Mutations in a minibinder against an anti-sigma-factor antagonist

The target was the anti-sigma-factor antagonist of Actinobacillus delphinicola, or possibly one domain of it.

Target sequence: MQPSHPLCWDVITQDGNTHIYLNGELSRNTLMPLWDIYKKVEKEFFPPNPHIVWHFDKIVQLDSAGFALLCDFLHAGEQRGTQQIATCSPQFLTLADLFGLTSWMKGFLPATT

Starting binder sequence: GSALKEIKELFEDLVEEVAEIYLKQLAKGKFSEEAREPLRKLLWEAIKFEKALEKAESEEELKKIFKKGIKEFKKLYKKYLKILERNQ

Computed backbone of the complex, before any changes:
Amino acid sequence: MQPSHPLCWDVITQDGNTHIYLNGELSRNTLMPLWDIYKKVEKEFFPPNPHIVWHFDKIVQLDSAGFALLCDFLHAGEQRGTQQIATCSPQFLTLADLFGLTSWMKGFLPATT
Amino acid sequence: GSALKEIKELFEDLVEEVAEIYLKQLAKGKFSEEAREPLRKLLWEAIKFEKALEKAESEEELKKIFKKGIKEFKKLYKKYLKILERNQ
């Protein structure tokens, strides 16, 4: 079965920052190509001591497996350098609250307005 | 219902359960890489076997994939549980 919103991603370096955009469905049905690339070449794609800017607002469908992958990325980014989440969806925030992860993420979640 | 549907539903539940275990352990904040790596592998393997089951074209192929998947999953889960016991 094909997802109605295939997962796509772009990595763009701008002003010394690494911007990572994710869009579409991020779920058990779509995540394996992203996870496979991340596992194989993680050190080669991220410069030493990077600053990563995550863009999650175009993820239109997110399940627990997809969220676990995002948290794994955030954990790894935390170990390598600095990061921020520039944008995220209500689904992302709901899952973060459900699993008690907002305290851990507080330093890189976007500011509330 | 077919045996295929029941087996696919089992792995769907398993993927969800492993993801929840991973997220709950991360939220505790003392999640060593030693304990984290087996959980990552369990999640990856559960998803891989779920996708392999989707491609099964016969009941014999389905049974073979299921037996292999459950065996590998049980081995990895047992390894994870032993690591948890050591880290308490």

Nothing was measured experimentally: every structure and outcome below was a computed prediction.

1. The first variant had isoleucine in place of the binder's Glu16, a residue of helix 1 that hydrogen-bonded to target Ser64. It underperformed in silico against the starting design, which remained the reference. Ile16 only grazed target Asp63 and Ser64, and the backbone of binder Glu12 lost its hydrogen bond to target Arg28. A hydrocarbon side chain cannot accept a hydrogen bond, so it probably suited this polar patch poorly.

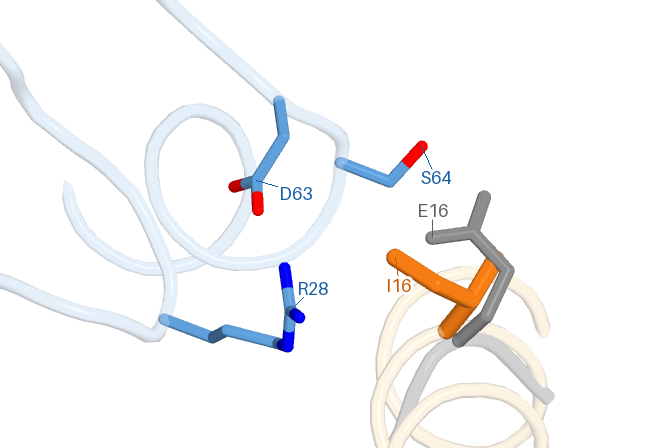
Isoleucine in place of Glu16, with the old side chain in gray, the new one in orange, and target Arg28, Asp63 and Ser64 in blue. Throughout, dashed lines are the polar contacts of just the one model drawn; the discussion ignores those that don't recur across predictions.

2. Helix 1 received serine in place of Ala19, glutamine in place of Glu20 and phenylalanine in place of Leu23. Ala19 had rested on target Ser64, Glu20 on Phe99, and Leu23 among Phe67, Ala68, Cys71 and Phe99. The combination was predicted to impair binding severely. Ser19 and Gln20 kept the same partners, while Phe23 exchanged target Cys71 for Leu101. Binder Glu12 and Val15 lost contact with target Arg28, as did Ala27 with Leu101. The bulky ring may have displaced the helix, although no mutation was tested alone.

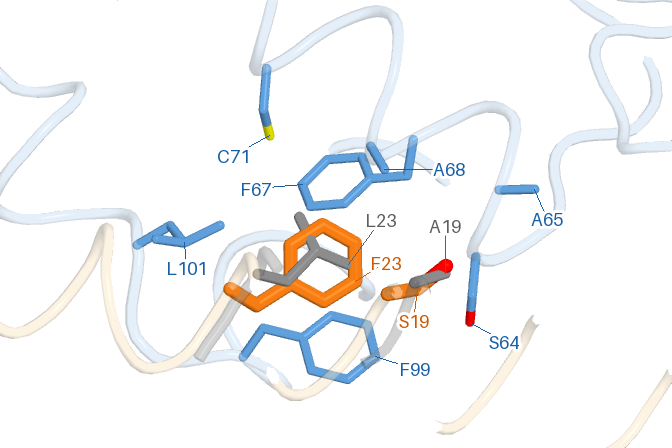
Phenylalanine in place of Leu23 and serine in place of Ala19, near target Ser64, Phe67, Ala68, Cys71, Phe99 and Leu101.

3. This variant put arginine in place of Tyr22 on helix 1 and valine in place of Trp44 on helix 2. The tyrosine had lain against target Asp72 and hydrogen-bonded to it, and the tryptophan had covered target Met32, Trp35 and Asp36. The result was expected to be a weaker binder. Despite its charge, Arg22 formed no salt bridge with Asp72 and merely brushed target Trp35 and Ala68. Val44 fell short of Asp36. Losing either aromatic surface could have accounted for the decline.

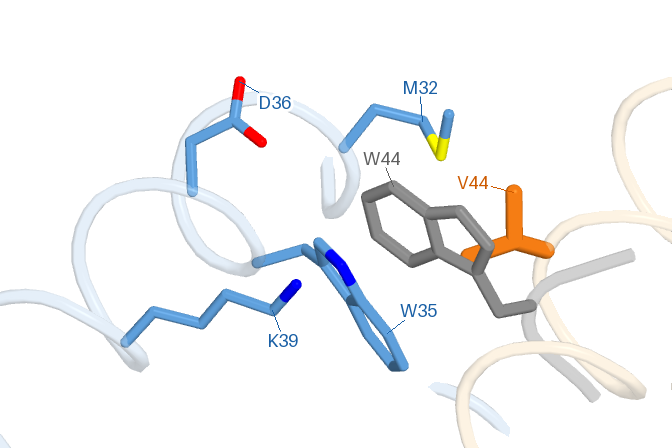
Valine in place of Trp44, beside target Met32, Trp35, Asp36 and Lys39.

4. The mutations were phenylalanine in place of Tyr22, glutamate in place of Ala27 and histidine in place of Arg36. On helix 1, Tyr22 had bonded to target Asp72 and Ala27 had touched Leu101. On helix 2, Arg36 had formed a salt bridge with target Asp72 and leaned on His75. In silico, the variant underperformed. Phe22 touched target Ala68 and Asp72 but lacked the bonding hydroxyl, Glu27 moved to Gly100, and His36 offered Asp72 only a hydrogen bond. Poorer pairing with that aspartate was one plausible cause.

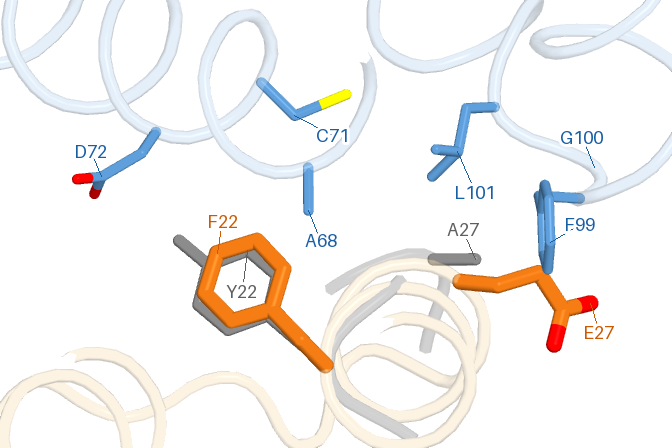
Phenylalanine in place of Tyr22 and glutamate in place of Ala27, with target Ala68, Asp72, Gly100 and Leu101.

5. The binder was given arginine in place of Glu12 on helix 1, with glutamate in place of both Arg40 and Lys41 on helix 2. The Glu12 backbone had bonded to target Arg28, Arg40 had made a salt bridge with target Asp72, and Lys41 had no lasting partner. These mutations were predicted to impair binding. Arg12 kept the backbone bond and Glu41 stayed unengaged, while Glu40 lay on target Trp35 with its negative charge near Asp72. Turning that attraction into repulsion was the likeliest explanation.

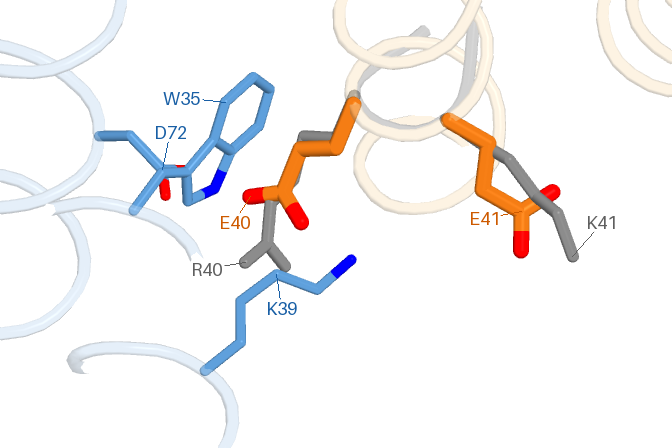
Glutamate in place of Arg40 and of Lys41, shown with target Trp35, Lys39 and Asp72.

6. Helix 2 took lysine in place of Arg36 and serine in place of Lys51. Arg36 had engaged target Asp72 and His75, while Lys51 had touched target Met32 and bonded to the Asn29 backbone. This variant was expected to be a weaker binder than the reference. Lys36 hydrogen-bonded to His75 but made no bridge to Asp72, and Ser51 found no steady partner. Either loss could have mattered, and positive charge alone did not reproduce the arginine's contacts.

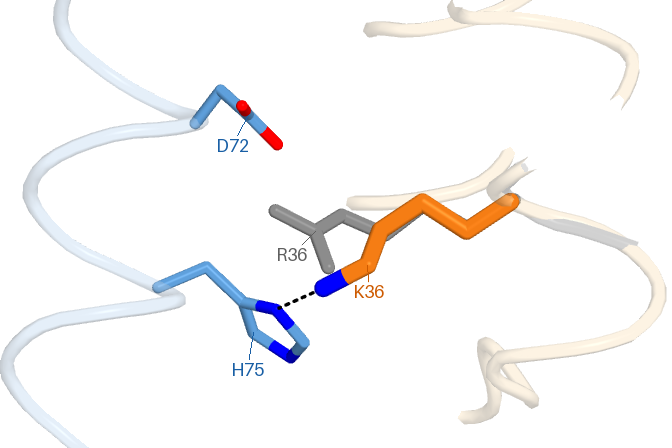
Lysine in place of Arg36, with target Asp72 and His75.

7. Tyrosine in place of Glu12 was paired with leucine in place of Ile47. Glu12 had met target Arg28 through its backbone, and Ile47, on helix 2, had sat against target Leu31 and Met32. Predicted binding was essentially unchanged, and the reference was kept. Tyr12 retained the bond and also rested on Arg28, while Leu47 added target Arg28 and Trp35 to its neighbours. Binder Glu16 came close to the like-charged target Asp63, which may have offset any gain.

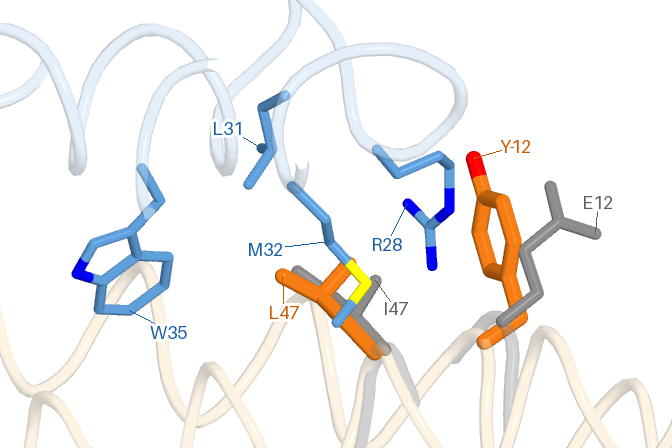
Leucine in place of Ile47 and tyrosine in place of Glu12, near target Arg28, Leu31, Met32 and Trp35.

8. A single mutation put histidine in place of Ala27, which had touched target Leu101 from the end of helix 1. The variant performed about as well as the reference in silico and was not adopted. His27 lay against target Gly100 and hydrogen-bonded to its backbone, and binder Phe31 reached target His75. These contacts seemed to be an even trade for the one with Leu101.

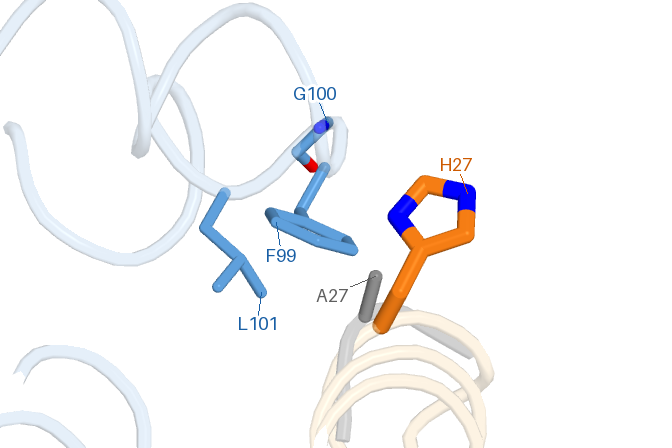
Histidine in place of Ala27, beside target Phe99, Gly100 and Leu101.

9. This variant had methionine in place of Phe31, which lay in the loop between helices 1 and 2 and had no steady target contact in the reference. The mutation was predicted to improve binding, and the variant became the reference. Met31 settled against target His75, and binder Arg36 and Arg40 each gained a salt bridge with target Glu42. The flexible side chain perhaps fitted beside the histidine more easily than a rigid ring, helping to position the arginines.

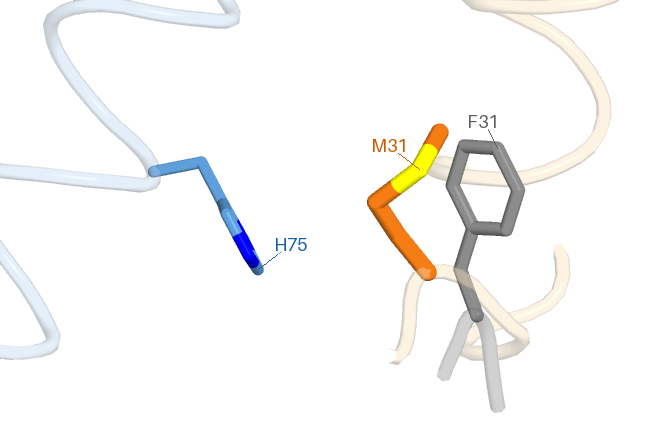
Methionine in place of Phe31, with target His75.

10. With Met31 carried forward, asparagine was tried in place of Tyr22, the ring that lay on and bonded to target Asp72. The variant was expected to be a much weaker binder. Asn22 made only glancing contact with target Ala68, and binder Arg36 lost its bridge to target Glu42. Asparagine can form hydrogen bonds, but it was apparently too short to reach Asp72 or fill the space left by the ring.

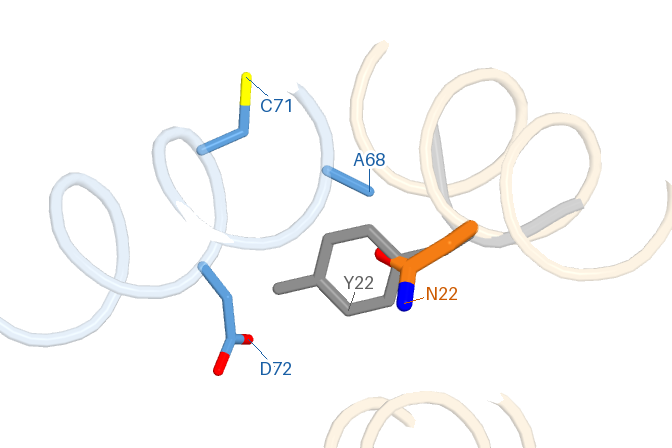
Asparagine in place of Tyr22, near target Ala68, Cys71 and Asp72.

11. Aspartate in place of Glu16 was combined with asparagine in place of both Glu50 and Lys51 on helix 2. In the reference, both glutamates formed salt bridges with target Arg28, Glu16 also bonded to target Ser64, and Lys51 touched target Met32. The variant outperformed in silico and became the reference. Asp16 kept both interactions, the asparagines only skimmed the target, and binder Leu23 gained target Leu101, although Arg40 lost its bridge to Glu42. The shorter acid may have seated helix 1 more closely, but the contacts did not clearly explain the gain.

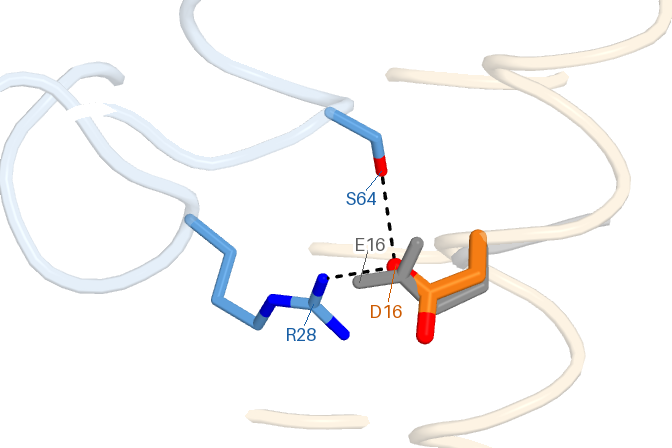
Aspartate in place of Glu16, with target Arg28 and Ser64.

12. Helix 1 was given aspartate in place of Glu12, whose backbone bonded to target Arg28, and glutamine in place of Glu20, which rested on target Phe99. The pair had no clear effect on predicted binding and was not kept. Both contacts survived, and Asp12 added a salt bridge to Arg28, perhaps redundant beside the one from Asp16. The tolerance of Gln20 here suggested that Phe23 or Ser19 had caused the loss in variant 2.

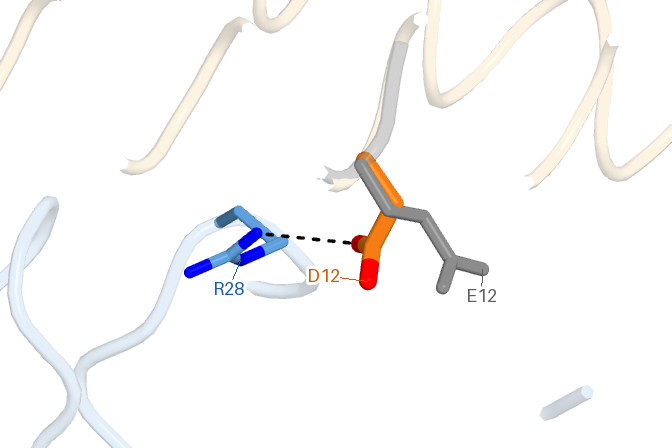
Aspartate in place of Glu12, next to target Arg28.

13. The mutations were arginine in place of Tyr22, isoleucine in place of Leu23 and valine in place of Ile47. Tyr22 had bonded to target Asp72, Leu23 had nestled among target Phe67, Ala68, Cys71, Phe99 and Leu101, and Ile47 had touched target Arg28, Leu31 and Met32. The variant underperformed by a wide margin in silico. It could not be placed reliably on the target, so no new contacts could be read. Removing Tyr22 probably contributed, given variant 10, and reshaping the hydrophobic side chains may have added to the damage.

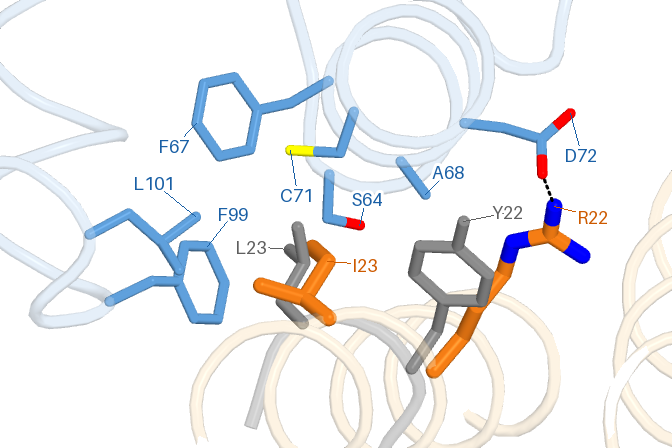
Isoleucine in place of Leu23 and arginine in place of Tyr22, shown with target Phe67, Ala68, Cys71, Asp72, Phe99 and Leu101.

14. Glutamine was tested alone in place of Glu12, the helix 1 residue bonded to target Arg28. The variant was expected to bind about as well as the reference, which stayed as it was. Gln12 made the same hydrogen bond. Because that bond came from the binder's backbone, the side chain's charge presumably mattered little.

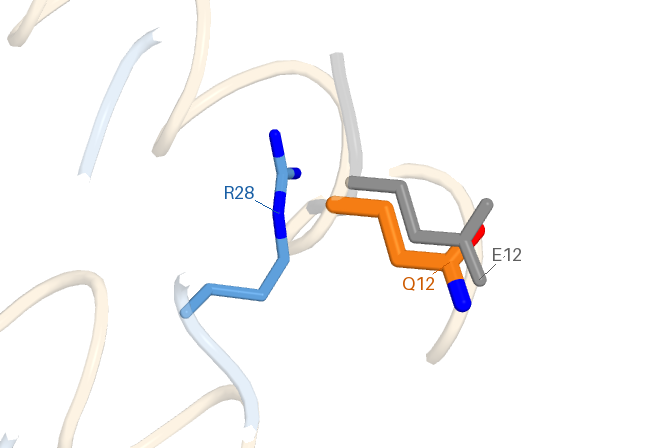
Glutamine in place of Glu12, with target Arg28.

15. Helix 1 took valine in place of Glu12, glutamate in place of Asp16 and glutamate in place of Ala27. Glu12 had bonded to target Arg28, Asp16 to Arg28 and Ser64, and Ala27 had touched target Leu101. Together the mutations were predicted to impair binding. Val12 and Glu16 kept the same bonds, and Glu27 touched target Gly100 and Leu101, so no lost contact explained the result. A longer acid at 16 or a charge beside the nonpolar Leu101 could have been responsible, in keeping with variants 11 and 4 respectively.

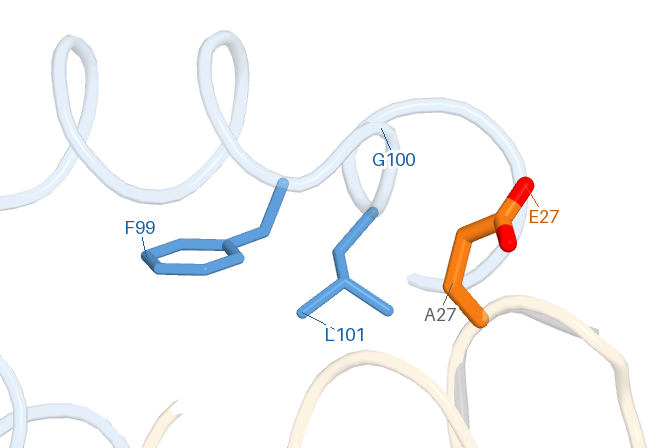
Glutamate in place of Ala27, near target Phe99, Gly100 and Leu101.

16. This variant had tyrosine in place of Trp44 and lysine in place of Glu60. In the reference, Trp44 lay on target Met32 and Trp35, while Glu60, on helix 3, had no steady target contact. The variant was expected to be a stronger binder, and both mutations were kept. Tyr44 preserved the packing and also touched and hydrogen-bonded to target Asp36, although binder Arg36 lost a bond to target Tyr38 and Arg40 left Trp35. Lys60 stayed unengaged. The new hydroxyl was the likelier cause, but a long-range effect of the charge reversal was not excluded.

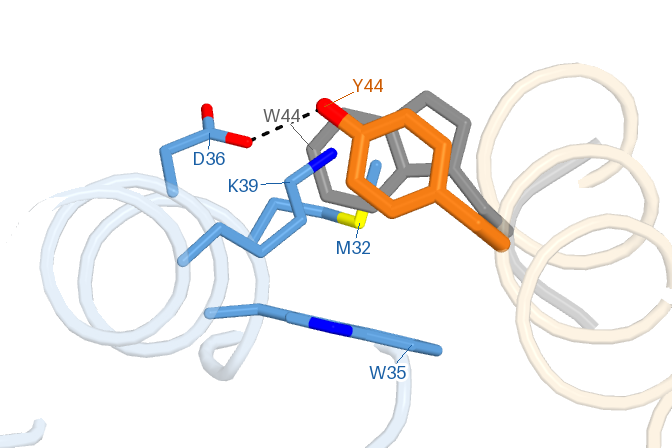
Tyrosine in place of Trp44, beside target Met32, Trp35, Asp36 and Lys39.

Variant 16 was the best design overall, differing from the start by Asp16, Met31, Tyr44, Asn50, Asn51 and Lys60. It far outperformed the starting design in silico, and its interface was modelled with confidence.

Final binder sequence: GSALKEIKELFEDLVDEVAEIYLKQLAKGKMSEEAREPLRKLLYEAIKFNNALEKAESEKELKKIFKKGIKEFKKLYKKYLKILERNQ

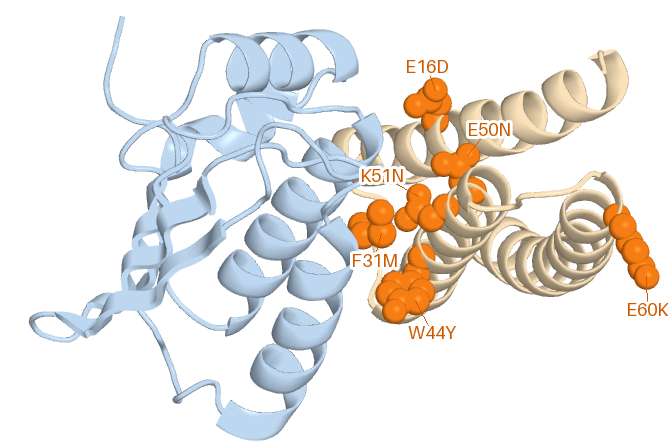
The whole final complex, with the target in pale blue, the binder in pale orange and the side chains that differ from the start as orange spheres.

The predictions favored a binder that surrounded target Asp72 with a tyrosine at position 22 and arginines at 36 and 40, both of which also paired with target Glu42 in the final model. They favored leucine at 23 in the hydrophobic patch around target Phe67, Phe99 and Leu101, flanked by the never-mutated binder Leu26. Methionine at 31, against target His75, was the only gain traced to a single mutation. On evidence from combined mutations, they also favored a short acid at 16 for target Arg28 and Ser64, and an aromatic ring at 44 that covered target Met32 and Trp35 while bonding to Asp36. Isoleucine or leucine served at 47, over target Leu31 and Met32, and position 12 accepted varied side chains.

The predictions disfavored replacing Tyr22 and putting a nonpolar residue at 16. Variants also fared worse when they included an acid at 27 or 40, a substitute for Arg36, phenylalanine or isoleucine at 23, or valine at 44, although none of those changes was tested alone.